The binder covers a patch of adenosylcobinamide kinase from Lachnospiraceae where two strands and the turn between them lie beside a glycine-rich loop.

Target sequence: MILIIGGAYQGKQSYASKTYNLTDPDWKDGQTCTIEDLKTAKAVHHFHSFIRRELEEGGSVRDLAEMIWKENPDLIIVTDEVGYGIVPMDAKDREWREACGRVCTKLAAHAAQVVRVCCGIGTQLK

Starting minibinder, 64 residues: SSYKRLIEEELPIDKFPEDSVEELKERVVKNVKENPAFKNLESLRFRVVKREDGSRWLIIRFLQ

Modelled complex:
């Protein structure tokens, strides 16, 4: 499992594609993909949007990291660091930010690599 | 949306020992120029900051 994090628009997906030799068919989009896609995909981007969708549909993301670790331990996960900067006051945005933090903490515990991307430049954190 | 957006990012200079600070800036500039999300970028500015623990950081400010 590889976790790629950073701010919006920092070139995280492009970085991952170059580093891990991925092409467009290898990617699932967290804005539209299903939980079944996560079990078989090589890579997913916009994972913070997948988390948002699950919460908006009344679902739980509590076990999401453990499910991915069990079902697809080689998944490459690209996500924005939700909550980097000023704290939003909207209750739904706070719930989303907290959920992203909890899920990503669990993912990072399982990941063989954690990389923060800033302006297309990767800093290995784990 | 606001008329302009200010974004700040940071890189830990000491984690890139093969790069001078100027080389690190050049890598940032190249990558930003190639990124479609920044096609309308008005300015890109750099600042070097030394933190209390002695670590050096490149602060990158985007105005869009």
């Amino acid at each position: 499992m590889i976790l790629i994090i950073g701010g919006a628009y920092q070139g995280k997906q492009s970085y991952a594609s170059k580093t891990y030799n991925l092409t467009d068919p290898d990617w699932k989009d967290g804005q539209t993909c299903t939980i079944e896609d996560l079990k078989t995909a090589k890579a997913v981007h916009h994972f913070h949007s997948f988390i948002r969708r699950e919460l908006e549909e009344g679902g739980s993301v509590r076990d999401l990291a453990e499910m991915i670790w069990k079902e697809n331990p080689d998944l490459i996960i690209v996500t924005d660091e939700v909550g980097y900067g000023i704290v939003p006051m909207d209750a739904k945005d706070r719930e989303w930010r907290e959920a992203c933090g909890r899920v990503c903490t669990k993912l990072a515990a399982h990941a063989a690599q954690v990389v923060r991307v800033c302006c297309g430049i990767g800093t290995q954190l784990k | 949306s606001s008329y302009k957006r200010l974004i700040e990012e940071e890189l830990p200079i000491d984690k890139f020992p093969e790069d001078s600070v100027e080389e690190l800036k050049e890598r940032v500039v190249k990558n930003v120029k190639e990124n479609p999300a920044f096609k309308n970028l008005e300015s890109l500015r750099f600042r070097v900051v030394k933190r209390e623990d002695g670590s050096r950081w490149l602060i990158i400010r985007f105005l869009q």

At the outset, binder residues V28, N31, V32, I60 and F62 gather around target C119 in the turn. The binder's L11, P12, K15, F16 and R27 lie along target C118, I121 and T123, while its N35, A37 and F38 meet target Y9 in the loop.

All structures and binding effects here are computed rather than measured, and may be mistaken. Each variant carries mutations in the binder and is compared with the parent, the best design so far.

## Variant 1

Is binding lost with E to M at position 9 and L to S at position 24?

Prediction: Yes, binding declines sharply. In the parent, E9 on the first strand rests against target Q10 and C118, and L24 in the helix grazes target I121. The variant cannot be placed reliably on the target, so its contacts are unknown and neither mutation can be singled out. Both are dropped.

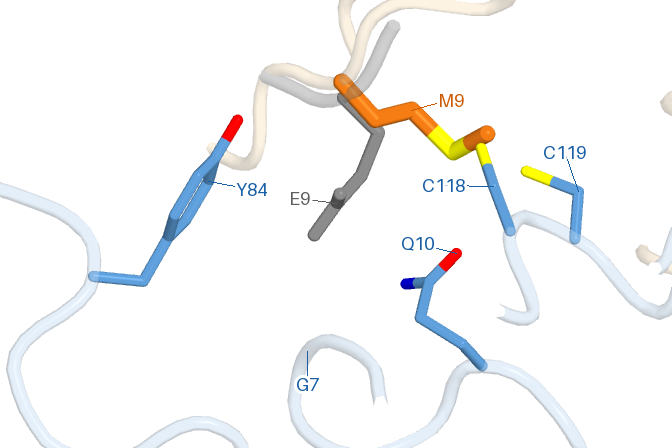
E to M at position 9, overlaid on the parent's pose, with the old side chain gray, the new one orange, and target G7, Q10, Y84, C118 and C119 blue. Only one of the repeated predictions is pictured each time, with dashes for its possible hydrogen bonds; only those that persist from model to model count as bonds in the text.

## Variant 2

If we change F to L at position 16 and F to I at position 62, do we lose affinity?

Prediction: No, affinity is kept. Leucine at loop position 16 meets target I121 as phenylalanine does, while I62 on the third strand only brushes target C119. Smaller hydrophobic side chains seem adequate here, but the parent stays.

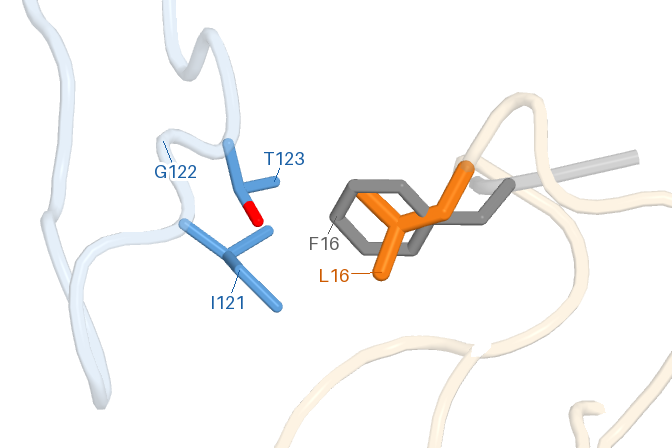
F to L at position 16, with target I121, G122 and T123.

## Variant 3

How do F to Y at position 38 and R to T at position 61 change affinity for the target?

Prediction: They probably leave it unchanged. In its loop, Y38 keeps a ring against target Y9 and adds hydrogen bonds to that residue's backbone and to target Q10. Binder E9 also gains one to target Y84, while strand position 61 has no lasting contact in either form. The new bonds may only repay the cost of displacing water, and neither mutation is kept.

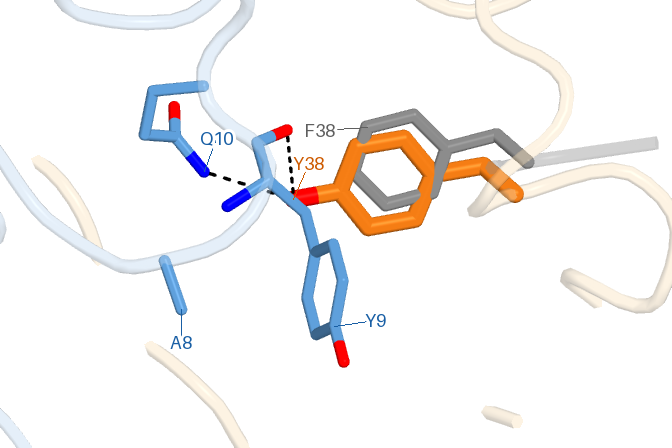
F to Y at position 38, with target A8, Y9 and Q10.

## Variant 4

Is the variant with L to A at position 11 and F to L at position 62 a stronger binder?

Prediction: No, it is a far weaker one. The parent's L11, on the first strand, spans target C118 and I121, and its F62 presses on target C119. No dependable bound arrangement emerges for the variant, which is discarded. Since position 62 accepts isoleucine in variant 2, losing the hydrophobic bulk of L11 is the likelier cause, though this is not isolated.

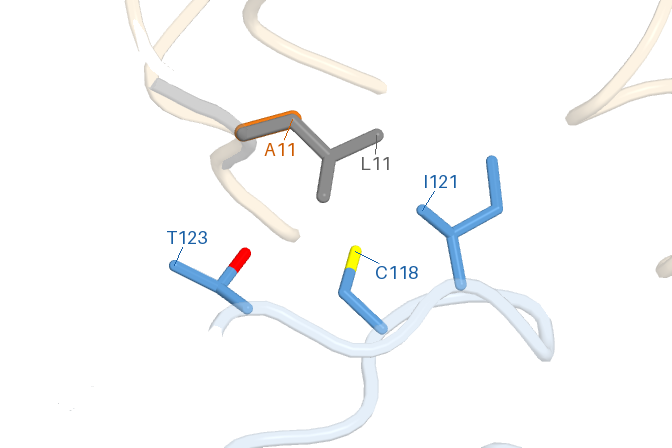
L to A at position 11, overlaid on the parent's pose, with target C118, I121 and T123.

## Variant 5

Is the variant with L to Y at position 24 and I to M at position 60 a weaker or stronger partner for the target?

Prediction: Much weaker, it appears. In the parent, L24 skims target I121 and I60 on the third strand sits against target C119. The variant's placement is too uncertain to assign new contacts, and the parent stays. Both variants that replace L24 fare badly, so it may support the binder's fold, but each carries a second mutation.

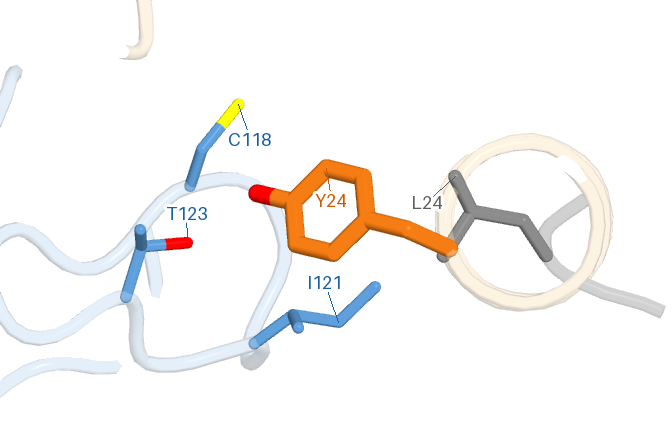
L to Y at position 24, with target C118, I121 and T123.

## Variant 6

Is binding lost with F to H at position 16?

Prediction: No, binding improves. F16 leans on target I121, whereas H16 lies against target T123 and hydrogen-bonds to it. Histidine keeps a flat ring in this loop and adds polar nitrogens, which plausibly suit a threonine in a way that phenylalanine and leucine cannot. This variant becomes the parent.

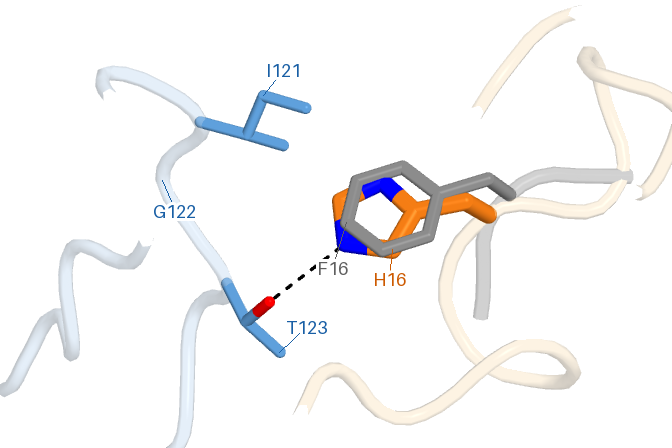
F to H at position 16, with target I121, G122 and T123.

## Variant 7

If we change E to G at position 18 and R to K at position 45, do we lose affinity?

Prediction: No, affinity holds. Position 18 in a loop and position 45 on the second strand make no persistent contact with the target, before or after. The parent is retained.

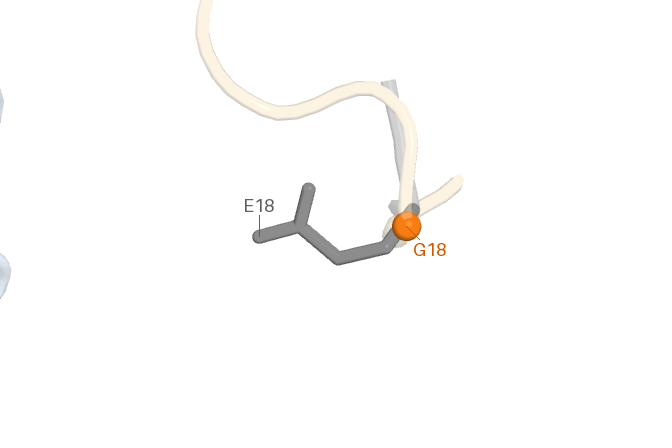
E to G at position 18, with no target residue near enough to draw.

## Variant 8

How does E to S at position 10 change affinity for the target?

Prediction: It probably makes no difference. Glutamate and serine alike only graze target C118 from the first strand, suggesting that the long acidic side chain contributes little. The parent keeps E10.

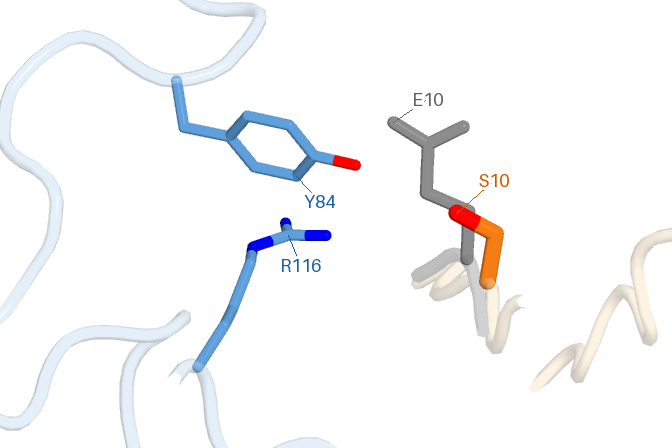
E to S at position 10, with target Y84 and R116.

## Variant 9

Is the variant with E to Q at position 42 a stronger binder?

Prediction: No, it binds about as well. The mutation removes a charge from the second strand, at a site where neither residue engages the target. It is not carried forward.

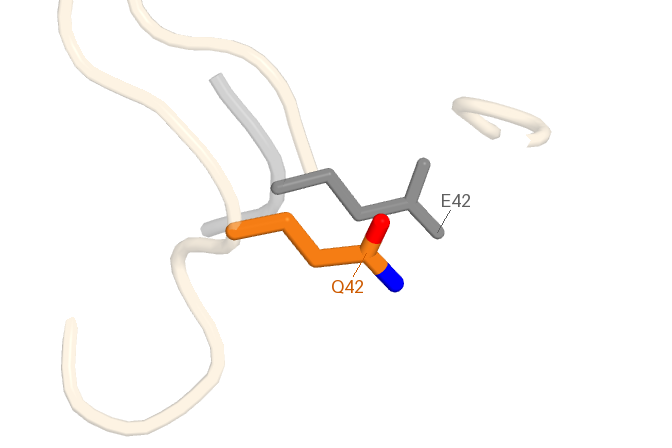
E to Q at position 42, with no target residue close enough to show.

## Variant 10

Is the variant with F to A at position 38 a weaker or stronger partner for the target?

Prediction: Weaker, it appears. F38 rests against target Y9, and alanine loses that contact. Together with the tolerance for tyrosine in variant 3, this suggests that the loop needs a large side chain, such as an aromatic ring, to reach the target. F38 stays.

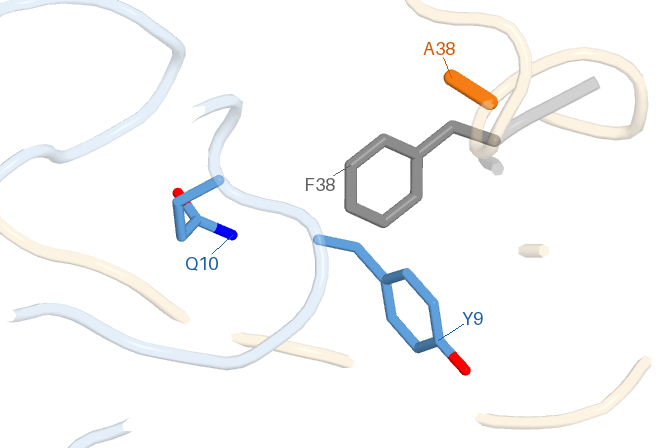
F to A at position 38, with target Y9 and Q10.

## Variant 11

Is binding lost with K to L at position 15?

Prediction: No, it is preserved. Both side chains lie against target T123 from the loop, so the contact probably relies on lysine's hydrocarbon stem more than its charge. The parent is unchanged.

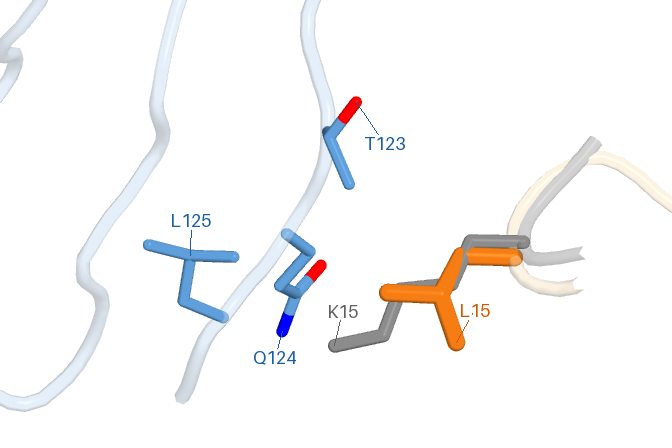
K to L at position 15, with target T123, Q124 and L125.

## Variant 12

If we change S to T at position 20, do we lose affinity?

Prediction: No, affinity is kept. This loop residue has no stable hold on the target, with or without the extra methyl group. The parent keeps serine.

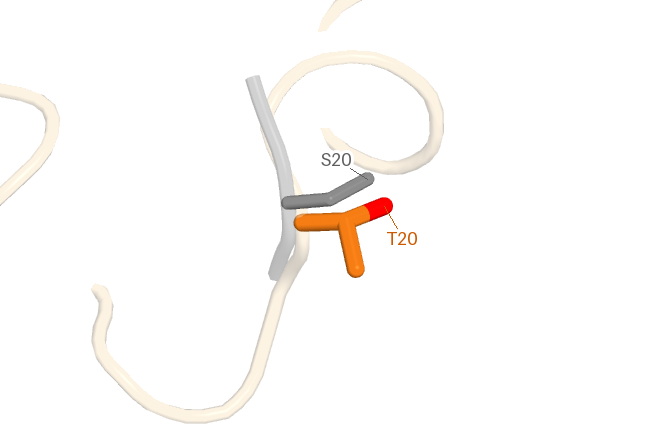
S to T at position 20, with no target residue near enough to draw.

## Variant 13

How do E to S at position 10 and V to A at position 28 change affinity for the target?

Prediction: They probably raise it. Where E10 only brushes target C118, S10 makes a backbone hydrogen bond to target R116. In the helix, A28 keeps valine's contact with target C119, and binder N31 now also reaches target G120.

A smaller residue at position 28 may let the binder settle closer around the turn. Serine alone is neutral in variant 8, but alanine is never tried alone, so the gain may need both. Both join H16 in the new parent.

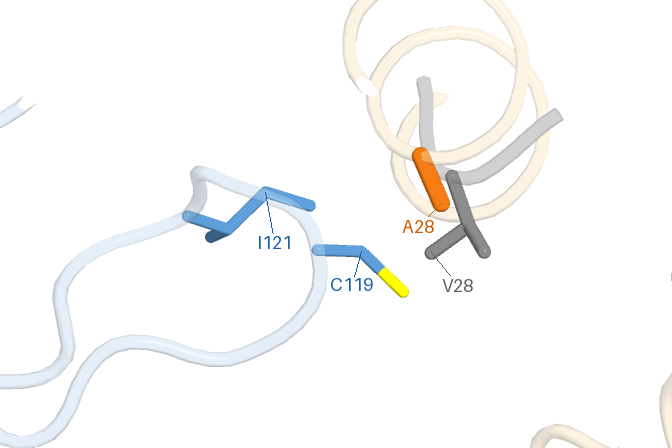
V to A at position 28, with target C119 and I121.

## Variant 14

Is the variant with K to S at position 4 and N to H at position 40 a stronger binder?

Prediction: No, it is a much weaker one. Neither loop position holds the target before or after, yet contacts shift elsewhere. Binder N35 trades its hydrogen bond to the backbone of target Y9 for one to target S14, binder A37 leaves Y9, and binder F38 picks up target Q10 and G11.

Position 40 may help shape this binder loop, but the contacts do not show which mutation is responsible. Both are dropped.

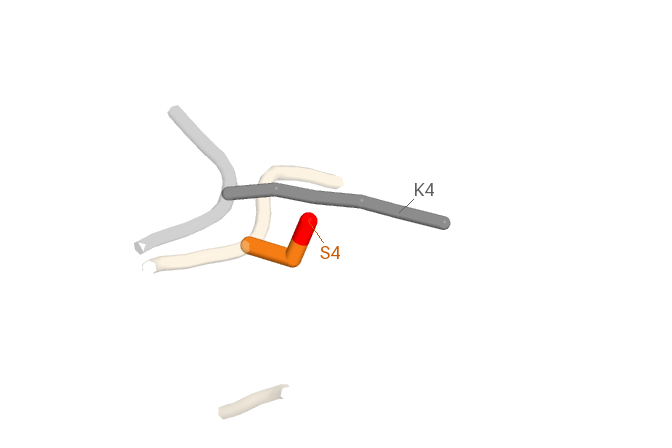
K to S at position 4, with no target residue close enough to show.

## Variant 15

Is the variant with E to Q at position 9 and N to F at position 31 a weaker or stronger partner for the target?

Prediction: Apparently neither. Q9 still touches target Q10 but lacks the salt bridge that this parent's E9 makes with target R116. In the helix, F31 gives up asparagine's hydrogen bond to the backbone of target C119, stays against C119 and G120, and extends to target Q10 and G11. Binder V32 loses touch with C119. Broader packing may offset these losses, and the parent stays.

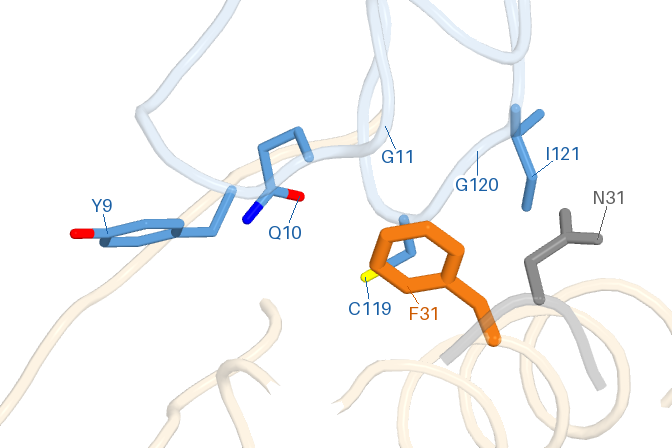
N to F at position 31, with target Y9, Q10, G11, C119, G120 and I121.

## Variant 16

Is binding lost with E to Q at position 34?

Prediction: No, it is preserved. Neither the acid nor the amide at this helix position keeps contact with the target, so the charge seems dispensable. The mutation is not adopted.

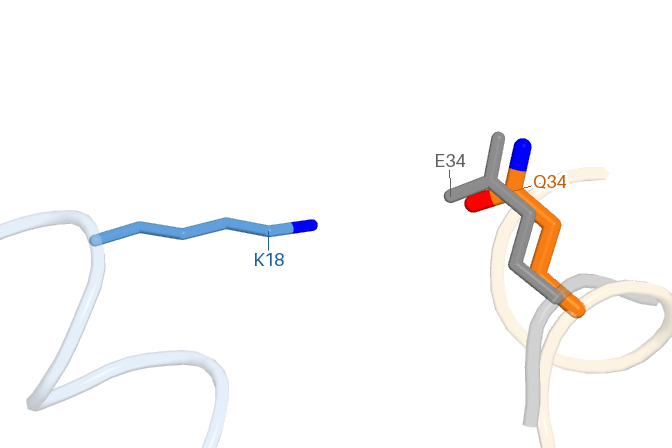
E to Q at position 34, with target K18.

## What the target wants

The best design is variant 13, which is predicted to bind far better than the start and has a confidently modelled interface. It carries E to S at position 10, F to H at position 16 and V to A at position 28.

Final sequence: SSYKRLIEESLPIDKHPEDSVEELKERAVKNVKENPAFKNLESLRFRVVKREDGSRWLIIRFLQ

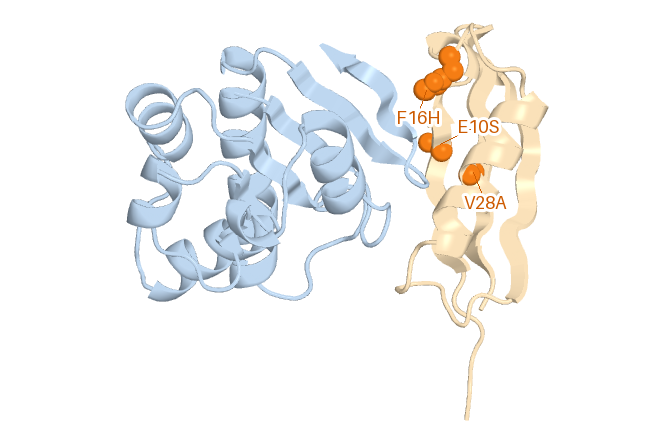
The final complex, with the target pale blue, the binder pale orange and the side chains that differ from the start as orange spheres.

The predictions favor a largely hydrophobic pocket around target C119, formed by binder A28, N31, V32, I60 and F62, with L11 covering target C118 and I121. They favor a small side chain at position 28 paired with serine at 10, and histidine at 16 as a hydrogen-bonding partner for target T123. Against target Y9 they favor an aromatic ring at binder position 38, supported by N35 and A37.

They argue against trimming F38 to alanine and, less certainly because the mutations come in pairs, against shrinking L11, replacing L24 or I60, placing methionine at position 9, or altering K4 and N40 together. Most other mutations away from the interface leave predicted affinity unchanged, and extra hydrogen bonds or broader packing do not always raise it.